# Mutating a nanobody against a putative zinc ribbon protein

The target was the putative zinc ribbon domain-containing protein of Butyricicoccus pullicaecorum.

Target sequence: MQPMKFCQSCRLPLVPQVQGTEADGSKSESYCMYCYQNGAFTEELTMEDMITRRAPVFANSNPDMTIQEAFDLLHELLPKLERWKTIG

Starting nanobody, numbered sequentially along the chain: QVQLQESGGGLVQAGGSLRLSCAASGSPVSENAMTWYRQAPGKQREWVATMFSSGRTSYASSVEGRFTLSRDNAKNTVYLQMNSLKPEDTAVYYCNLLDSTYDYWGQGTQVTVSS

Predicted structure:
């Protein structure tokens, strides 16, 4: 079984139903449709804003995990994503 | 490419101890958050503990004070020391490497705590 792949912007599980689109209309192998359409990000925000948005959702899907623990984990994960790691 | 193998599960009496191991290949445990989850029959998978790449650890309230994470970077292995075990701890325990692009899981190891 192949491992679950994640959106390289928000770390949403990247299942076929939520894939974004490239400029040529093809499905994105890297980004979800909420982050990426027609070869462009749908929203300009900081990585920190993304983490703040995502932490409650991540915690809610993981019983016994607090929002702070989810926040800390996302701070370890998101800087490695394609959208955020090239900020240098 | 990343592979995880859990071991160390078994049957133990309440109050006893077990040490679970998660041996990783394909990625260093020192560079990734390493997480243990567990799942009992009929229940959803629940978070148990995380070791961050820094070595900092965090625990679910249900296991804090009883379970301890450690790692051996030379063996590329993370350990979960489980003390003062209770029947409620009975579950399949899964090791997880939280890569940013992919979510890698082991096959699980059964822990059964009898009263």
């Amino acid at each position: 079984m192949q491992p679950m792949k994640f959106c390289q912007s928000c770390r949403l599980p990247l299942v076929p139903q939520v894939q974004g689109t490239e400029a040529d209309g093809s499905k994105s192998e890297s980004y979800c449709m909420y982050c990426y359409q027609n070869g462009a990000f749908t929203e300009e925000l900081t990585m920190e804003d993304m983490i703040t948005r995502r932490a409650p959702v991540f915690a809610n899907s993981n019983p016994d995990m607090t929002i702070q623990e989810a926040f800390d984990l996302l701070h370890e994960l998101l800087p490695k994503l394609e959208r955020w790691k090239t900020i240098g | 490419q990343v592979q995880l193998q859990e071991s160390g599960g078994g049957l133990v009496q309440a109050g006893g101890s077990l040490r679970l191991s998660c041996a990783a290949s394909g990625s260093p445990v020192s560079e990734n958050a390493m997480t243990w989850y567990r799942q009992a029959p009929g229940k959803q998978r629940e978070w148990v503990a995380t070791m961050f790449s820094s070595g900092r650890t965090s625990y679910a309230s249900s296991v804090e004070g009883r379970f301890t994470l450690s790692r051996d970077n030379a063996k590329n292995t993370v350990y979960l020391q489980m003390n003062s075990l209770k029947p409620e701890d009975t579950a399949v325990y899964y090791c997880n490497l939280l890569d940013s692009t992919y979510d890698y899981w082991g096959q699980g190891t059964q822990v059964t705590v009898s009263s």

All structures and binding effects were predicted by computation, not measured.

## Round 1

Arg56Gly, Asp103Arg and Tyr104Met were examined together. Predicted binding was greatly diminished, and the starting design remained the current lead. Binder Arg56 had formed a salt bridge with target Asp72, while in CDR3, Asp103 had paired its backbone with target Met4 and Tyr104 had rested on target Pro3. Glycine could not supply that salt bridge, but the variant had no reliable modelled pose, so the cause remained uncertain.

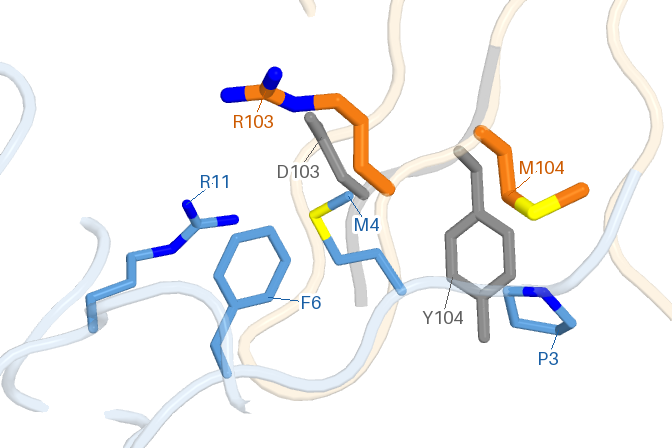
Asp103Arg and Tyr104Met near target Pro3, Met4, Phe6 and Arg11, with old side chains in gray, new ones in orange and target residues in blue. Only one of the repeated predictions is pictured each time, with dashes for its possible hydrogen bonds; the text goes by what most predictions agree on, which may be fewer bonds.

## Round 2

The Ser53Glu substitution in CDR2 was essentially neutral for predicted affinity and was not kept. Serine had hydrogen-bonded to target Glu76 through both backbone and side chain. Glutamate retained the backbone bond and formed a salt bridge with target Lys80, but repulsion from Glu76 may have cancelled the benefit.

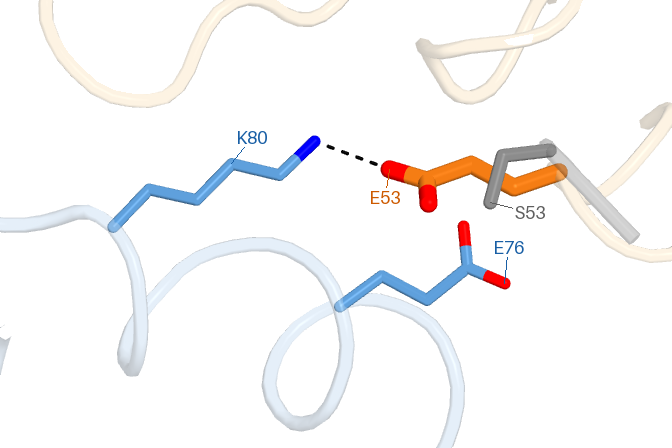
Ser53Glu with target Glu76 and Lys80.

## Round 3

Introduced into CDR3, Ser100Arg and Thr101Ser lowered the predicted affinity and were discarded. Arg100 still touched target Lys80 but lost target Leu81. Ser101 preserved hydrogen bonds to target Phe6 and Gln8 but, lacking threonine's methyl group, no longer packed against target Lys5 and Gln8. Either loss could have contributed.

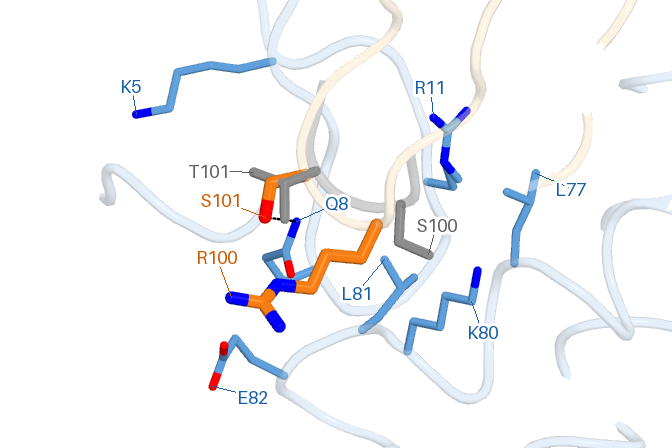
Ser100Arg and Thr101Ser among target Lys5, Gln8, Lys80 and Leu81.

## Round 4

For Leu98Gln, Asp99Gly and Asp103Ser, the predicted binding outlook was positive, and this CDR3 variant became the current lead. Gln98 gave up target Leu73, kept target Leu77 and added a hydrogen bond to target Arg11. Gly99 retained a backbone bond to Arg11, and Ser103 retained the contacts with target Met4 and Phe6. Neither aspartate had formed a salt bridge, so removing them may have spared the cost of partly burying unpaired charges. No single mutation could be credited.

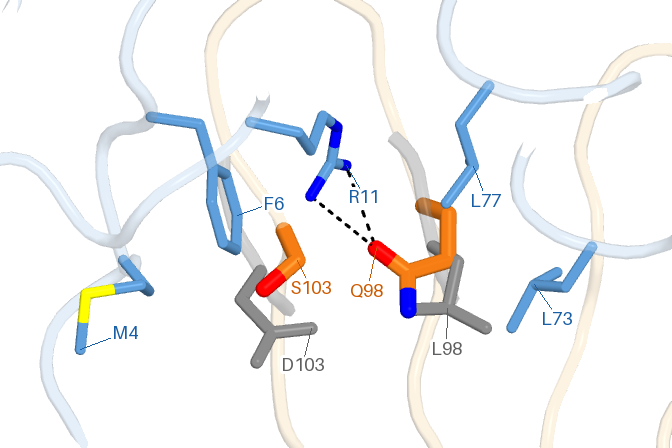
Leu98Gln and Asp103Ser with target Met4, Phe6, Arg11, Leu73 and Leu77.

## Round 5

Phe52Asn, Gln98Phe and Ser103Glu were examined next. Predicted binding fell sharply, and the variant was dropped. The ring of binder Phe52 in CDR2 had covered Asp72, Leu73 and Glu76 on a target helix, whereas asparagine reached only Glu76. Phe98 traded the bond to target Arg11 for packing against target Phe58, Leu73 and Leu77, and Glu103 added packing on target Met4. These gains may have been too small to offset the lost ring and the added charge.

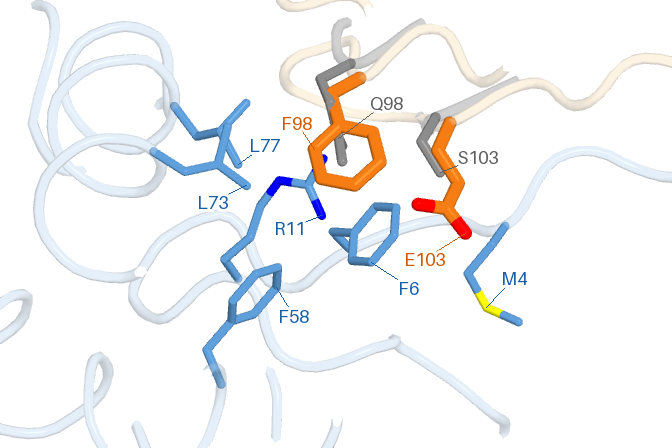
Gln98Phe and Ser103Glu with target Met4, Phe6, Arg11, Phe58, Leu73 and Leu77.

## Round 6

The CDR2 substitutions Ser53Thr and Ser58Asn enhanced predicted affinity and were carried forward. Threonine kept both hydrogen bonds to target Glu76 and also packed against it. Binder Ser58 had no stable contact in the preceding lead, but the longer asparagine lay against target Glu69 and hydrogen-bonded to target Asp72. Both mutations suited an acidic surface, although their contributions were not separated.

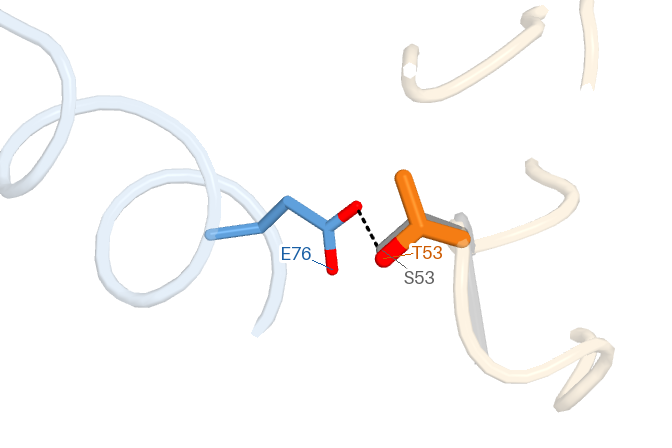
Ser53Thr beside target Glu76.

## Round 7

Introduced together, Phe52Ile, Thr53Ala and Tyr102Arg severely compromised predicted affinity and were rejected. The model could not place this variant with confidence. It lacked the ring that had covered target Leu73, the hydroxyl that had bonded to target Glu76, and the CDR3 tyrosine that had lain across target Pro3, Met4 and Lys5. Two parts of the interface were probably weakened at once.

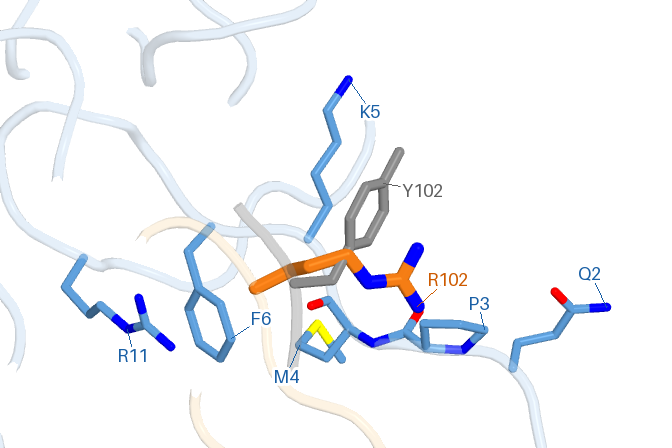
Tyr102Arg, laid onto the earlier design's pose, near target Pro3, Met4 and Lys5.

## Round 8

For Asn32Asp in CDR1, the predicted outlook was neutral, and the current lead stood. A hydrogen bond to target Lys80 became a salt bridge. Charge pairs often gain little over neutral hydrogen bonds because both partners must shed water, which may have applied here.

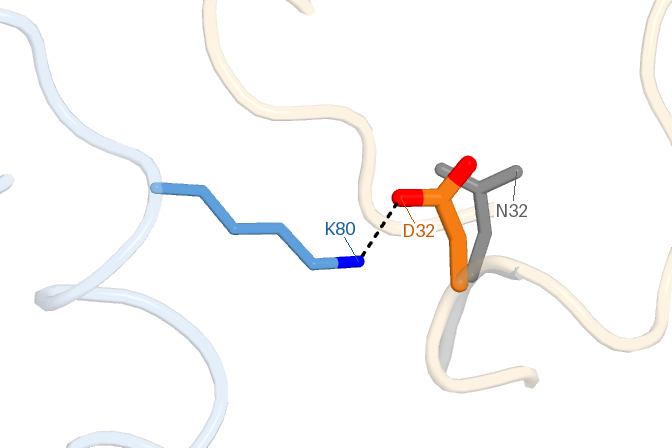
Asn32Asp beside target Lys80.

## Round 9

This round examined Phe52Ile, Thr101Ala and Ser103Leu. Binding was predicted to be much weaker, and none was retained. Ile52 touched only target Glu76, losing Asp72 and Leu73, so hydrophobicity alone did not reproduce the ring's reach. Ala101 kept its backbone bond to target Phe6 but lost target Lys5, and Leu103 added no contact. Reduced packing was the likely cause.

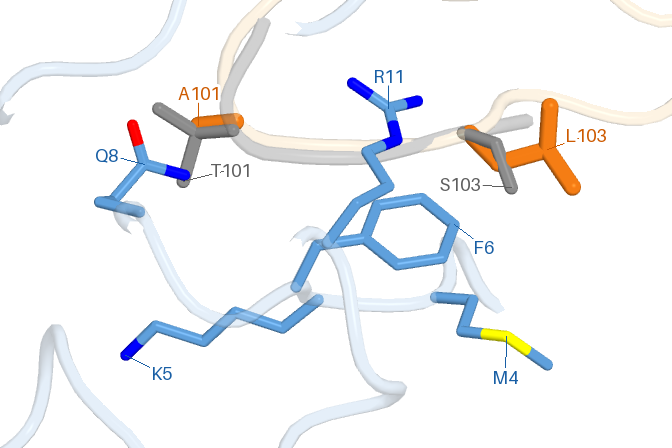
Thr101Ala and Ser103Leu with target Met4, Lys5 and Phe6.

## Round 10

The Gln98Leu reversion left predicted affinity about the same, so glutamine stayed. Leucine lost the hydrogen bond to target Arg11, regained target Leu73 and kept target Leu77. Polar and nonpolar contacts appeared interchangeable here, suggesting that the gain in round 4 owed more to the mutations at binder positions 99 and 103.

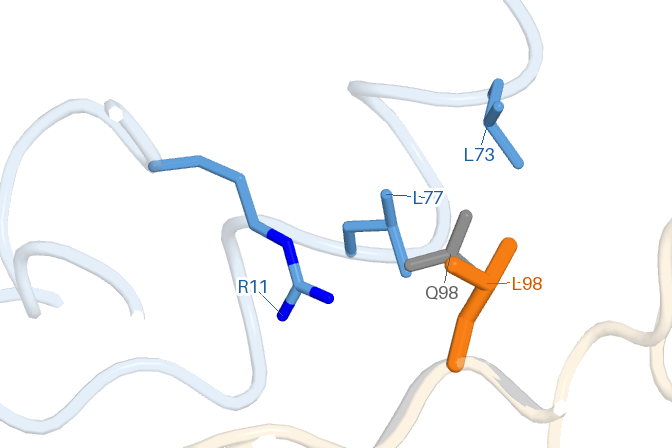
Gln98Leu with target Arg11, Leu73 and Leu77.

## Round 11

Introduced into the current lead, Tyr102Arg and Ser103Glu greatly reduced predicted affinity and were set aside. Arg102 still spanned target Pro3, Met4 and Lys5, but brought a positive charge close to that lysine. Glu103 added packing on Met4 without forming a salt bridge. Nearby, binder Ser100 lost its backbone bond to target Arg11, and binder Thr101 lost its packing on Lys5. The new charges may have unsettled the loop.

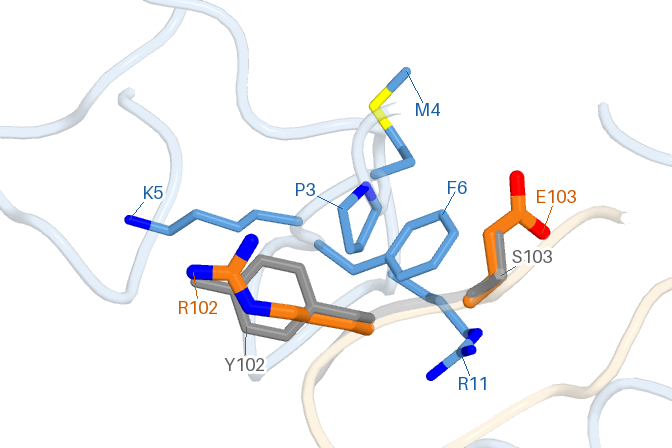
Tyr102Arg and Ser103Glu with target Pro3, Met4, Lys5, Phe6 and Arg11.

## Round 12

For Tyr59Ile in CDR2, the predicted outlook was favorable, and the variant became the current lead. Both side chains only grazed target Glu69, so the contacts did not explain the improvement.

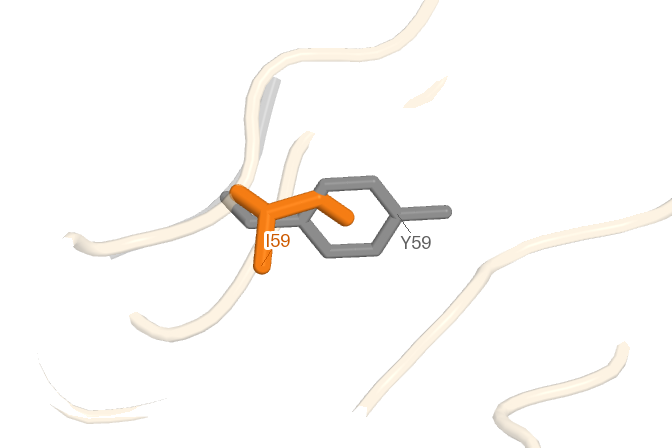
Tyr59Ile, with no target residue close enough to be drawn.

## Round 13

Tyr104Ile was examined alone. Predicted binding was strongly diminished, and tyrosine was kept. Isoleucine still touched target Pro3, but binder Ser100 lost its bond to target Arg11, and binder Thr101 and Tyr102 lost packing on target Lys5 and Met4, respectively. Aromatic rings stack well on proline, and this one may have held the neighboring CDR3 residues in position.

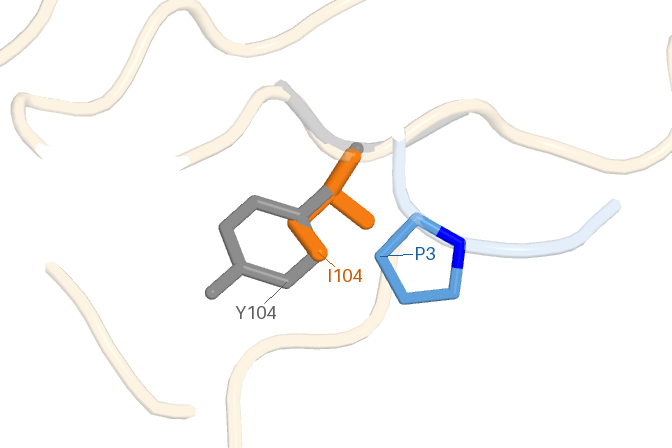
Tyr104Ile beside target Pro3.

## Round 14

The Thr50Lys and Thr101Val substitutions caused a large fall in predicted affinity and were abandoned. The binder adopted a different pose. Its position 50, in CDR2, had brushed target Leu73 and now brushed target Asn60. Position 101 left target Lys5 and Phe6 for target Leu12, Tyr34 and Arg54. The long, charged lysine may not have fitted the original interface, although the lost hydroxyl at 101 could also have mattered.

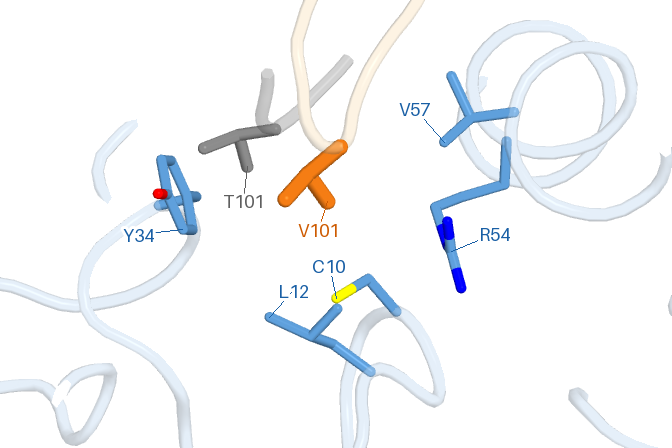
Thr101Val, with the old binder laid onto the new pose, near target Leu12, Tyr34 and Arg54.

## Round 15

Introduced into CDR3, Gln98Asn, Tyr102Ala and Ser103His gave a far lower predicted affinity and were not adopted. The shorter Asn98 lost the bond to target Arg11, although His103 formed one. Ala102 kept target Lys5 but lost Pro3 and Met4. Binder Ser100 and Thr101 again lost contacts, consistent with a loop that depended on its aromatic side chains.

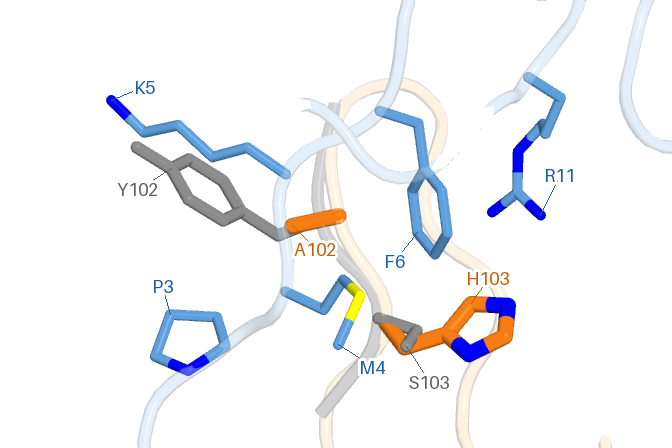
Tyr102Ala and Ser103His with target Pro3, Met4, Lys5, Phe6 and Arg11.

## Round 16

For Phe52Arg, Gln98Asn and Tyr102Val, the predicted outlook was strongly negative, and the current lead was unchanged. Arg52 formed a salt bridge with target Asp72 but lost target Leu73. Asn98 scarcely reached target Arg11 or Leu77, and Val102 lost target Met4. Framework residues Glu46 and Trp47 also lost contacts with target Pro63. The new charge pair apparently could not compensate for these losses.

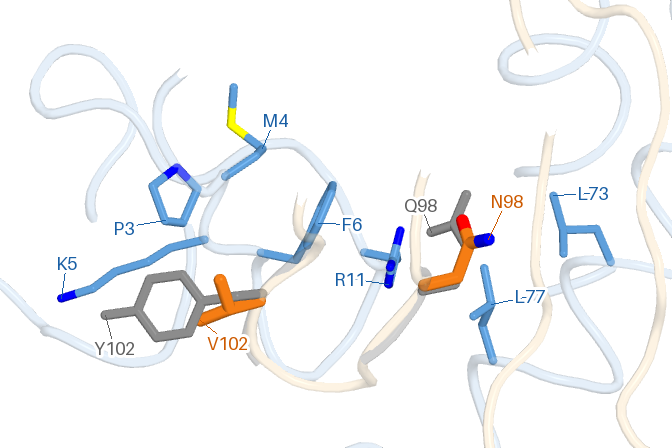
Gln98Asn and Tyr102Val with target Pro3, Met4, Lys5, Arg11 and Leu77.

## The final design and the target's preferences

The best design came from round 12 and carried Ser53Thr, Ser58Asn, Tyr59Ile, Leu98Gln, Asp99Gly and Asp103Ser. It was predicted to bind far better than the starting nanobody, with a confidently modelled interface.

Final sequence: QVQLQESGGGLVQAGGSLRLSCAASGSPVSENAMTWYRQAPGKQREWVATMFTSGRTNIASSVEGRFTLSRDNAKNTVYLQMNSLKPEDTAVYYCNLQGSTYSYWGQGTQVTVSS

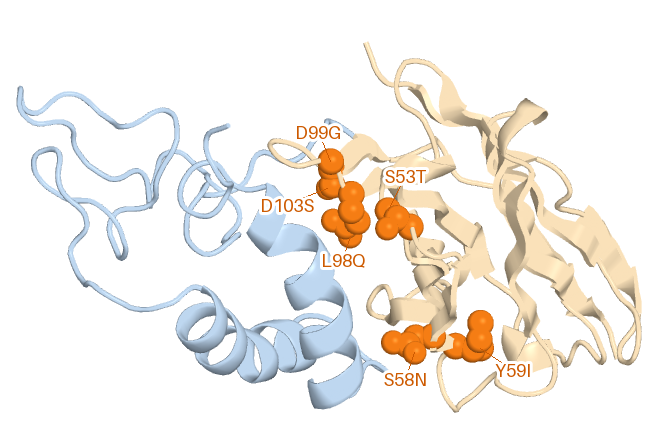
The final complex, with the target in pale blue, the binder in pale orange and side chains that differ from the start as orange spheres.

Along the target's acidic helix, the predictions favored an aromatic ring at binder position 52, covering target Leu73, surrounded by polar partners. These were Thr53 for target Glu76, and Arg56 and Asn58 for target Asp72. Every variant lacking Phe52 fared much worse, although each carried other mutations. Binder position 98 accepted glutamine or leucine against target Leu77, and isoleucine was preferred to tyrosine at 59 for reasons that remained unclear. Framework residues, including Tyr37 and Trp47, held the target loop from Asn62 to Met65.

At the target's N-terminus, the predictions favored CDR3 backbone pairing with Met4 and Phe6, supported by binder Thr101, Tyr102 and Tyr104. Only Tyr104 was tested alone. Small, uncharged residues at binder positions 99, 100 and 103 accompanied the best results.

The predictions argued against replacing these aromatic rings, trimming Thr101, or placing positive charge beside target Lys5. New salt bridges to target Lys80 brought no predicted gain.